Fitting a minibinder to a PilZ domain protein

How do you cover a protein surface where oily and charged groups sit side by side? This site, on a PilZ domain-containing protein from Planococcaceae, mixes aromatic rings with arginines and lysines across helix and loops. A binder has to bury greasy surface without stranding polar groups away from water.

The target sequence is: MDTNQREFFRVRFNKPIEGELRISEKDPFQIEIHDVSVKGLRFVSDIDFPLHKKLICNFSILDSSFEVKGSIVRKTKERKSINYGVMLNIEPATFTELFRQLNYYQIRKRKGTLEEV

The starting binder, a helical protein of 93 residues, is: EEEEEEEEEIAKKLIKELKKNKKDRAESFFLLLKVVKGFSKESIAKIVKKYAKVYIELLAKEVLGDDKELVKKISKEMFPEVLIYKLFLALNN

Predicted starting complex, target first:
Amino acid sequence: MDTNQREFFRVRFNKPIEGELRISEKDPFQIEIHDVSVKGLRFVSDIDFPLHKKLICNFSILDSSFEVKGSIVRKTKERKSINYGVMLNIEPATFTELFRQLNYYQIRKRKGTLEEV
Amino acid sequence: EEEEEEEEEIAKKLIKELKKNKKDRAESFFLLLKVVKGFSKESIAKIVKKYAKVYIELLAKEVLGDDKELVKKISKEMFPEVLIYKLFLALNN
């Protein structure tokens, strides 16, 4: 099995989920989160955020809300938006709940795929 | 021989904790991480494999209910991804 392509369990959302991003002491910005793992997340925004700044991200998966710390480690400019990769630094208790909710989401997603056929 | 018996007893204990259904099942995985500290990579992999199979089956049952056929199908499909991730965590513990 080639592990280089998928070192971490990553869930891509069928529809991007809404989240909030805070950098420094500024008011939060609304972002669209496209996938999440316990090590990272990917979001899209028209706002140009700085690389390597510490951030706090708030979002919900199913019935659970999360507040996670991290930093932007990658950005790729697209036509009308910027695609951001975030490396997360998650507390152990939050890690536990996030992984559980990501698995629940993925189970529901795969059930939906089987029903579409 | 003696290593295989220890591995099986540890896996049974961890799976028993996983099946309690009283609290967050993720706590049983943190127990696994503590218990396997110092074990060989081969022993850790064996224990995690048995644990991960039960873990994803239980989560699938919680979401899908009594549809045993669907539970089996989806848990089997997700097992490799869940296993790889739990192995990564346990081996880098």

All structures and binding effects here are computed, and none has been measured. Each variant is built on and compared with the template, meaning the best design so far.

1. What happens when the binder's Tyr85 goes to Thr and Phe88 to Asp? Computed binding goes up sharply. In helix 4, Tyr85 lay against the target's Phe8, Val38, Phe95 and Phe99; the smaller Thr keeps Phe99 and hydrogen-bonds to the backbone of Phe9. Asp88 retains its predecessor's contact with target Phe8 and adds a salt bridge to Lys39. These polar partnerships probably outweigh the lost aromatic surface, and both mutations enter the template.

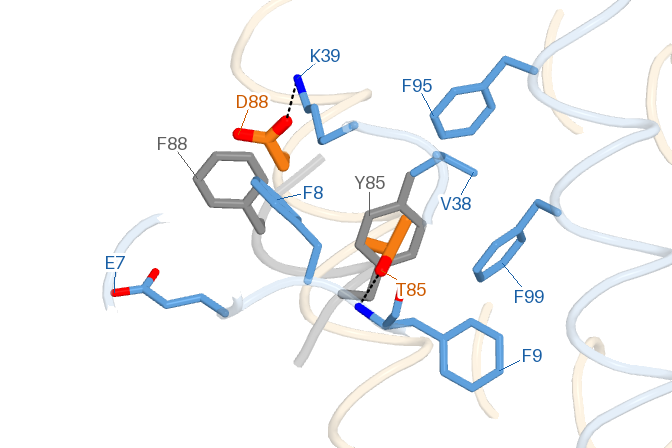
Tyr85 to Thr and Phe88 to Asp near target Phe8, Phe9, Lys39 and Phe99, with old side chains gray, new ones orange and target residues blue. Only one of the repeated predictions is pictured each time, with dashes for its possible hydrogen bonds; a bond that most other predictions lack is treated as absent in the text.

2. How about Arg25 to Thr with Leu89 to Phe? The pair is predicted to strengthen binding. Binder Arg25, in helix 2, had no lasting contact, whereas Thr rests against target Arg100. Phe89 keeps leucine's contact with target Phe95 and also reaches Pro92, a natural partner for a flat ring. Either change could be responsible, and both are carried forward.

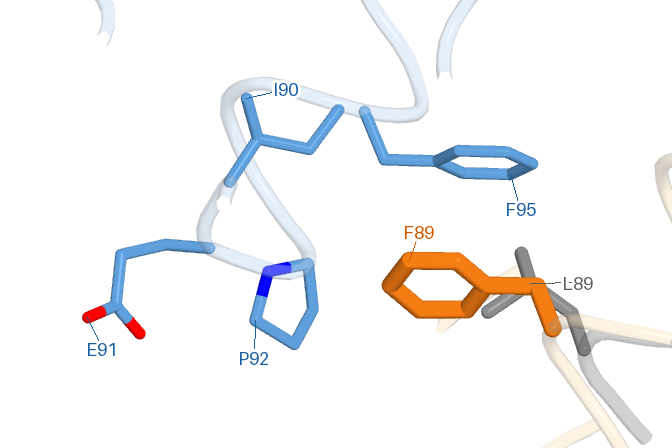
Leu89 to Phe beside target Pro92 and Phe95.

3. What do Glu62 to Val and Glu77 to Asp do? They are expected to reduce affinity greatly, and no reliable complex emerges. Binder Glu62, in helix 3, hydrogen-bonded to target Tyr104, while Glu77 formed a salt bridge with Arg110. Valine cannot make that hydrogen bond, and the shorter aspartate may struggle to reach the arginine.

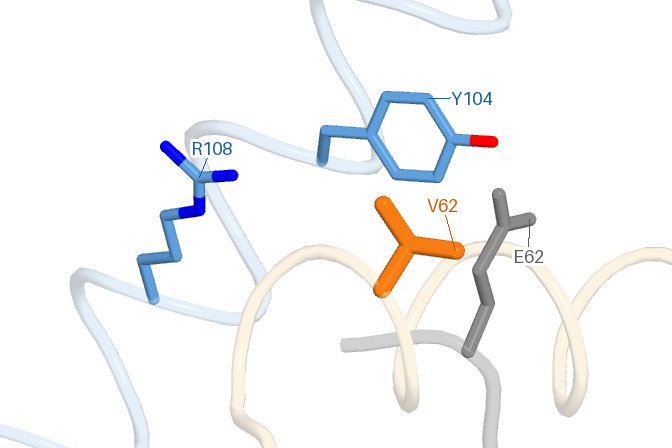
Glu62 to Val, overlaid on the template's pose, near target Tyr104 and Arg108.

4. Where does Ala60 to Val with Phe89 to Leu lead? Computed binding falls steeply, leaving the binder's placement uncertain. Its Ala60 only grazed target Ile107, so a branched replacement might crowd helix 3. Leu89 presumably gives up the reach to target Pro92, though earlier designs docked with leucine there.

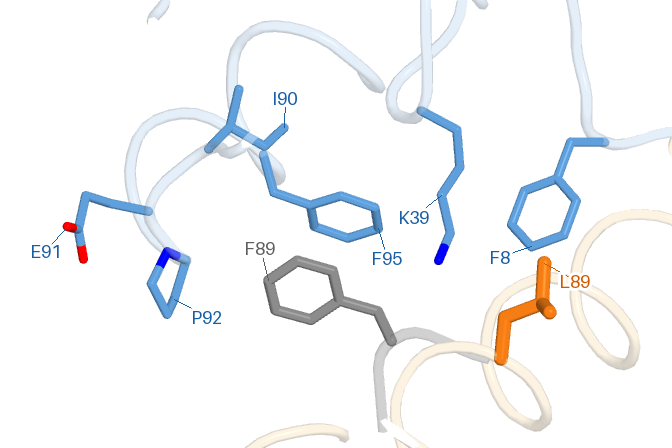
Phe89 to Leu, overlaid on the template's pose, near target Pro92 and Phe95.

5. Does Glu42 to Lys with Ile84 to Val make a difference? Predicted binding is essentially unchanged. Binder position 42 has no steady target contact with either charge. Val84 still touches target Phe8, as isoleucine did, and adds Arg6 without evident benefit. The template stays as it is.

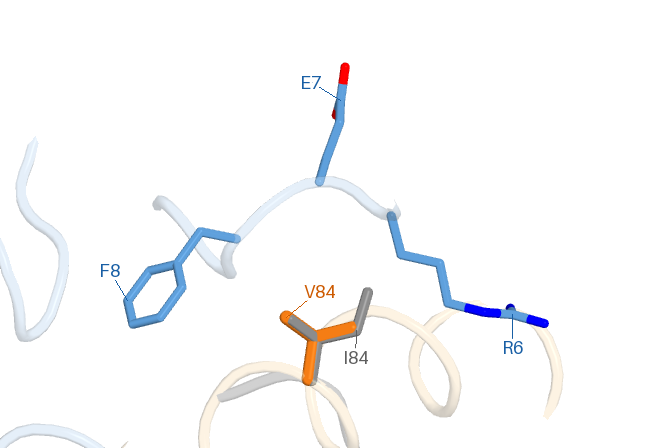
Ile84 to Val beside target Arg6, Glu7 and Phe8.

6. What follows from Ile74 to Ala and Glu81 to Gln? A large drop in affinity is expected, with no dependable docking. The binder's Ile74, in helix 4, nestled among target Ile107, Arg110, Lys111 and Leu114, a space alanine can hardly fill. Glu81 lay on target Phe9 and paired with Arg110; glutamine has its shape but lacks the charge.

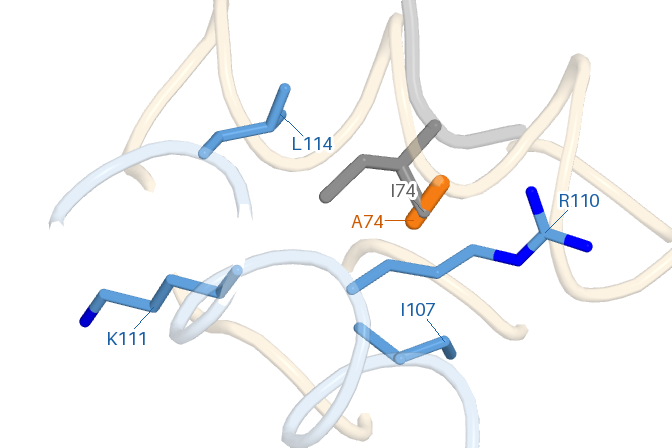
Ile74 to Ala, overlaid on the template's pose, among target Ile107, Arg110, Lys111 and Leu114.

7. And Tyr55 to Leu with Phe89 to Leu? This variant is predicted to weaken binding severely, and its pose is unresolved. The binder loses rings that met target Phe99 (Tyr55) and Pro92 and Phe95 (Phe89). Leu89 also featured in variant 4, which casts suspicion on it, but neither variant isolates it.

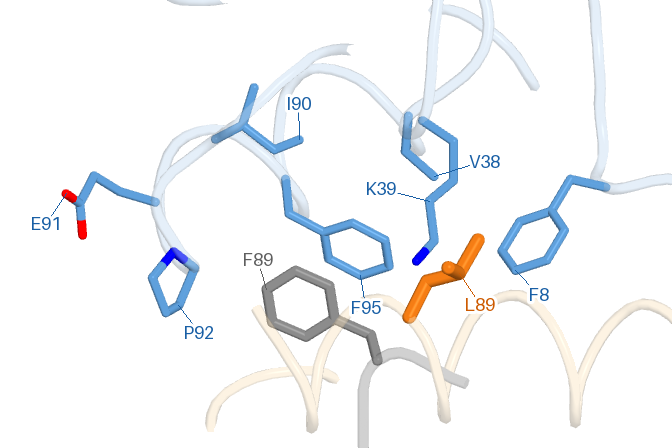
Phe89 to Leu, overlaid on the template's pose, with target Phe8, Pro92 and Phe95.

8. How does the binder respond to Glu81 to Ala and Lys86 to Arg? Computed binding goes far down, and no arrangement is trustworthy. Alanine removes the salt bridge to target Arg110 and probably the cover over Phe9. Lys86 leaned on target Phe99, where arginine's broad charged tip may be harder to accommodate.

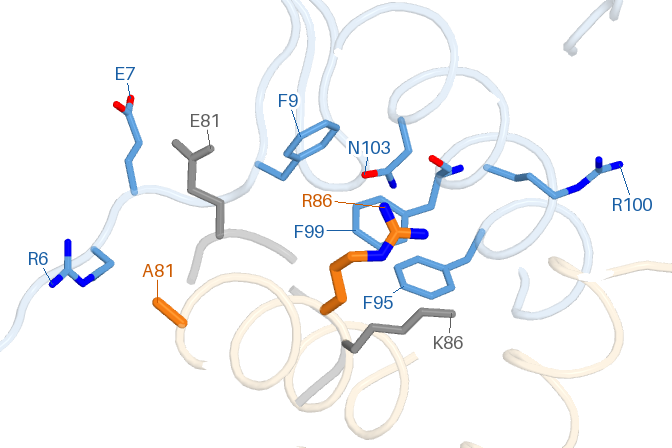
Glu81 to Ala and Lys86 to Arg, overlaid on the template's pose, near target Phe9 and Phe99.

9. What comes of Ile74 to Tyr and Ile84 to Tyr? They are expected to cut affinity substantially. Binder Tyr74 touches target Arg110 and hydrogen-bonds to its backbone, but loses Ile107, Lys111 and Leu114. Binder Lys73 also leaves target Leu114, and Met78 leaves Arg110. Tyr84 spreads from target Phe8 onto Arg6 and Glu7, yet those gains apparently cannot offset the poorer fit around position 74.

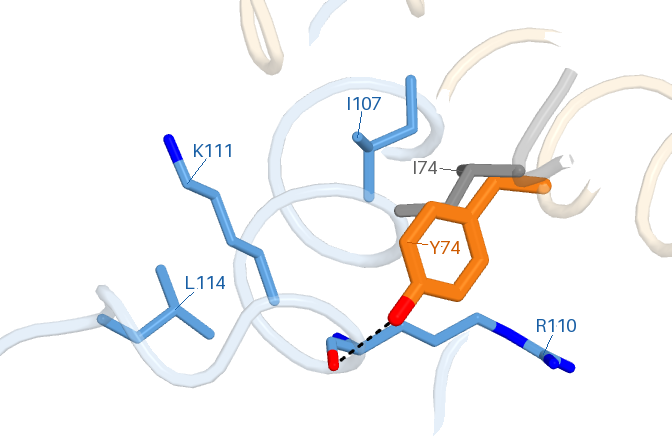
Ile74 to Tyr with target Ile107, Arg110, Lys111 and Leu114.

10. What about Tyr55 to Lys and Leu59 to Met in helix 3? Predicted binding becomes much weaker, without a credible complex to inspect. Binder Tyr55 covered target Phe99, and Leu59 fitted against Arg100, Asn103 and Tyr104. Lysine would bring positive charge near that arginine, while flexible methionine may fit less snugly than leucine.

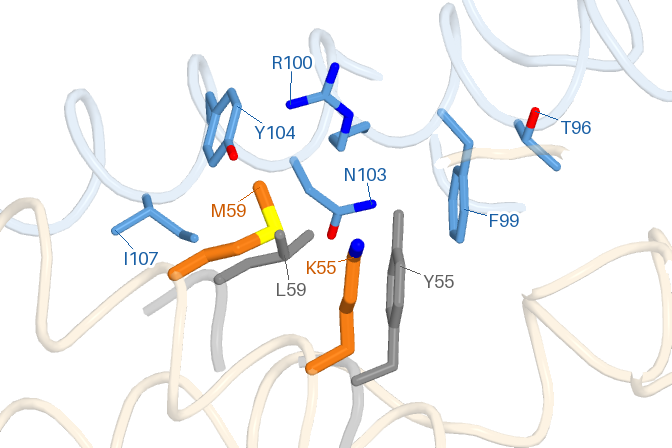
Tyr55 to Lys and Leu59 to Met, overlaid on the template's pose, near target Phe99, Arg100, Asn103 and Tyr104.

11. How do Ala26 to Thr and Glu62 to Arg fare? Computed binding plunges, and the docking is in doubt. Binder Ala26 sat against target Thr96, possibly with little room to grow. Arg62 replaces the acid that bonded to target Tyr104 with a positive charge, which may be unwelcome on this basic helix.

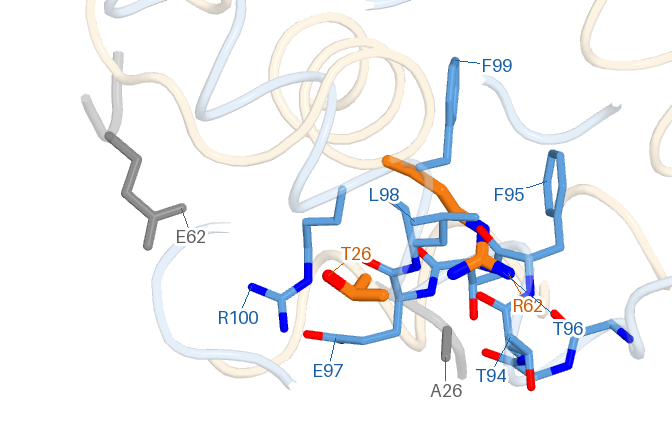
Ala26 to Thr and Glu62 to Arg, overlaid on the template's pose, with target Thr96, Phe99 and Arg100.

12. What is the effect of Ile74 to Gln and Ile84 to Glu? The pair is predicted to weaken binding greatly, with no settled pose. Both binder positions turn polar where they met hydrocarbon: target Ile107 and Leu114 for position 74, and Phe8 for 84. Lost hydrophobic packing is a plausible cause.

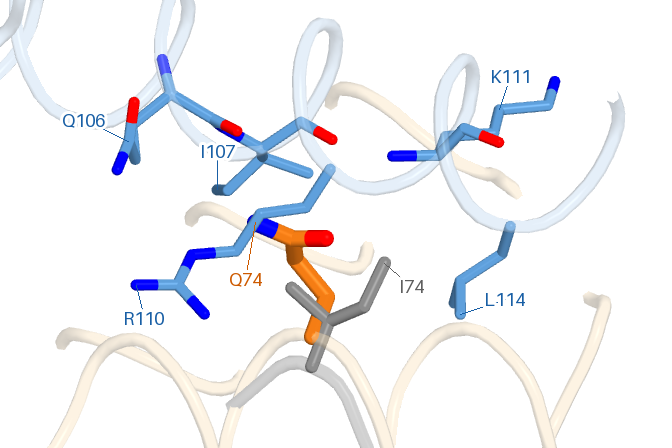
Ile74 to Gln, overlaid on the template's pose, near target Ile107, Arg110 and Leu114.

13. What if Ile56 goes to Glu and Glu62 to Gly? Expected affinity is far lower, and the binder cannot be placed reliably. Its Ile56 only brushed target Asn103 and Ile107, but a charge there could disturb the binder's own packing. Glycine removes the side chain that held target Tyr104 and may loosen helix 3.

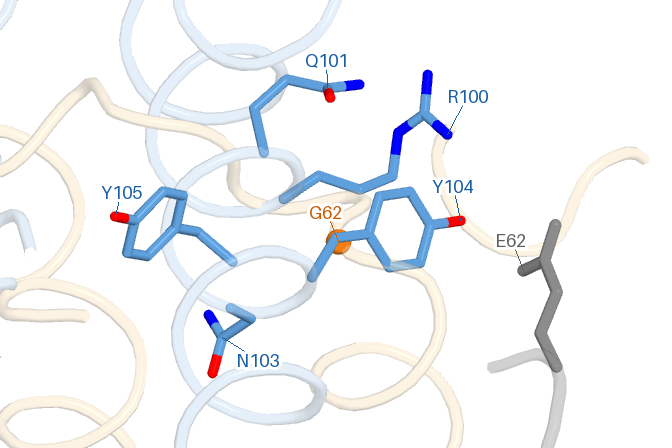
Glu62 to Gly, overlaid on the template's pose, near target Arg100, Asn103 and Tyr104.

14. What do Met78 to Gln and Lys86 to Leu bring? Computed binding goes up. Binder Met78 touched target Phe9, Asn103, Gln106, Ile107 and Arg110. Glutamine keeps the packing on Phe9 and Gln106 while hydrogen-bonding to Arg110 and to Asn103's side chain and backbone. Leu86 extends lysine's contact with target Phe99 to Phe95, and binder Ile56 settles against Ile107. Each mutation seems better matched to its surroundings, one polar and one oily, and both join the template.

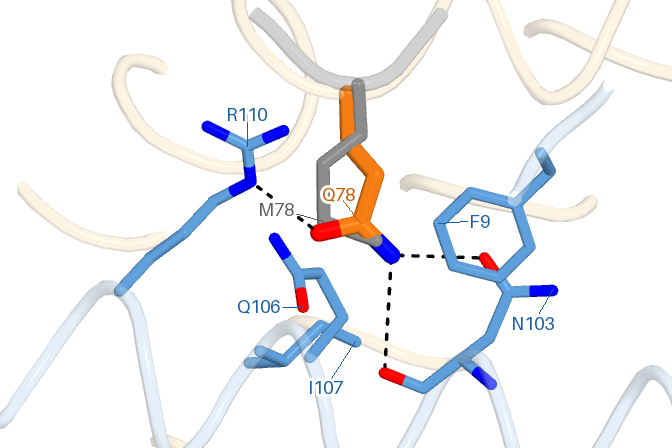
Met78 to Gln among target Phe9, Asn103, Gln106, Ile107 and Arg110.

15. Do Lys22 to Pro and Pro80 to Gly matter? Computed binding holds about level. The binder's Lys22, in a loop, scarcely reached target Tyr104, and proline makes no lasting contact. Position 80 makes none before or after. Neither mutation is kept.

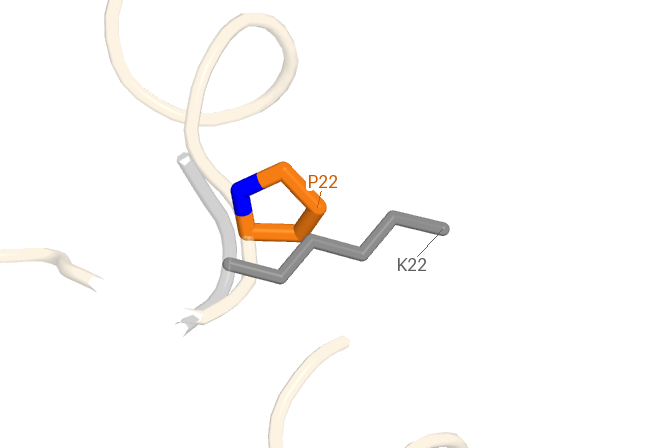
Close-up of Lys22 to Pro, with no target residue near enough to be drawn.

16. How does Ile74 to Glu with Gln78 to Asn turn out? It is expected to reduce affinity heavily. Binder Glu74 retains only target Arg110, and Asn78, apparently too short, loses glutamine's hydrogen bonds. Binder Val82 gains target Phe9, but the Glu81 salt bridge to Arg110 disappears, along with Ile56's contact with Ile107 and Lys23's backbone hydrogen bond to Arg100.

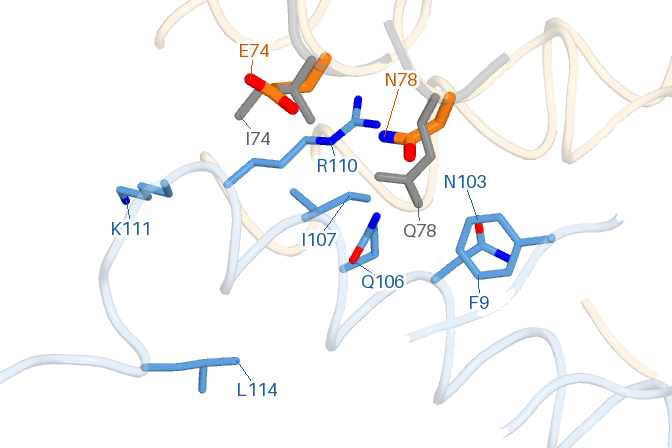
Ile74 to Glu and Gln78 to Asn near target Asn103, Ile107 and Arg110.

17. And Phe29 to Val with Ile74 to Leu? Computed binding drops a long way, and the binder docks differently. Its Phe29, in helix 2, covered target Phe95 and Thr96, but valine makes no steady contact. Leu74 ends up against target Phe99 and Asn103, away from isoleucine's site. Either the missing ring or the altered branching could drive the shift.

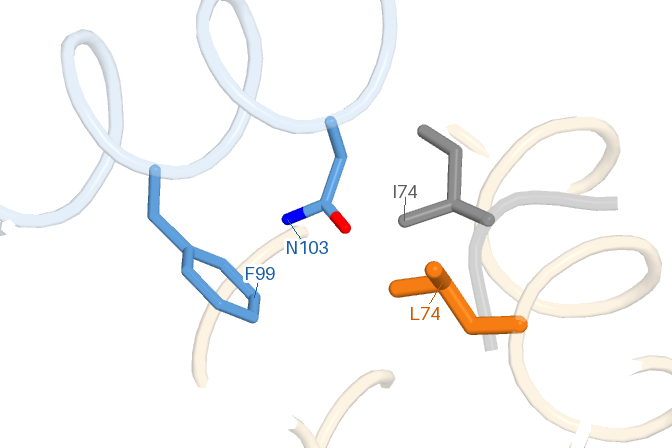
Ile74 to Leu near target Phe99 and Asn103, with the old binder overlaid on the new pose.

18. What results from Lys73 to Leu and Glu81 to Val? Binding is predicted to weaken drastically, with no convincing complex. Binder Lys73 lay against target Leu114, which leucine should suit chemically. Valine, however, cannot form a salt bridge with target Arg110, making it the likelier cause, in keeping with variants 6 and 8.

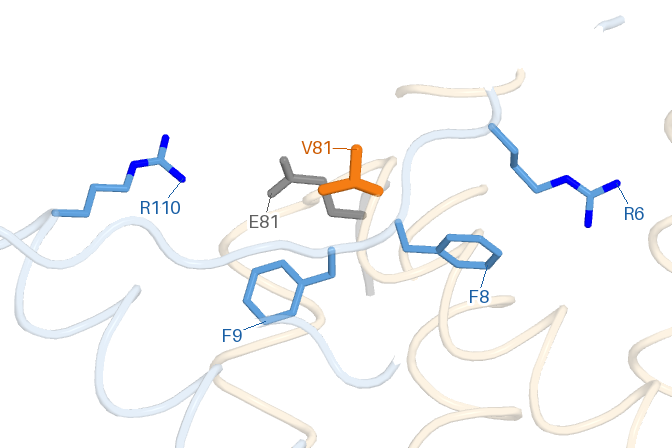
Glu81 to Val near target Phe9 and Arg110.

The best design overall is variant 14. It carries Thr25, Gln78, Thr85, Leu86, Asp88 and Phe89, has a confidently modelled interface, and is predicted to bind far more strongly than the starting binder.

Its sequence is: EEEEEEEEEIAKKLIKELKKNKKDTAESFFLLLKVVKGFSKESIAKIVKKYAKVYIELLAKEVLGDDKELVKKISKEQFPEVLITLLDFALNN

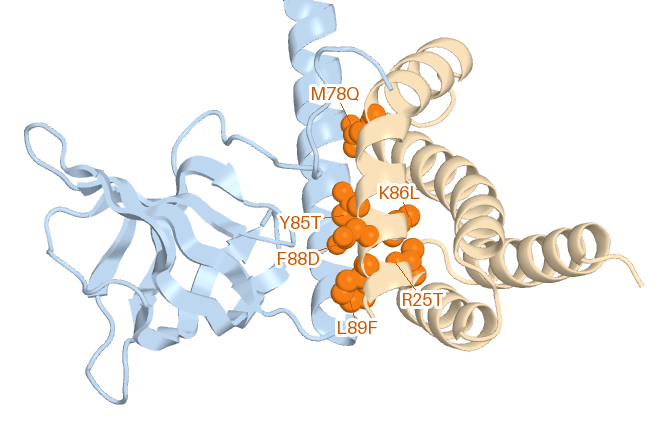
The whole final complex, with the target pale blue, the binder pale orange and side chains that differ from the start as orange spheres.

So what does this target want? The predictions favor hydrophobic cover for its Pro92, Phe95 and Phe99, supplied by binder Phe29, Phe30, Tyr55, Leu86 and Phe89. Further along, they favor binder Leu59 and Glu62 against target Tyr104, and Ile74 among Ile107, Arg110, Lys111 and Leu114. Polar groups do well where they reach a partner: binder Gln78 with target Asn103 and Arg110, Glu77 and Glu81 with Arg110, Thr85 with the Phe9 backbone, and Asp88 with Lys39.

Because mutations came in pairs, individual assignments remain inferences. Still, the predictions argue against replacing binder Ile74, removing the acids at 62 and 81, shortening the side chain at 78, or giving up the rings at 29, 55 and 89. Binder positions 22, 42 and 80 look more forgiving, as does a small aliphatic swap at 84.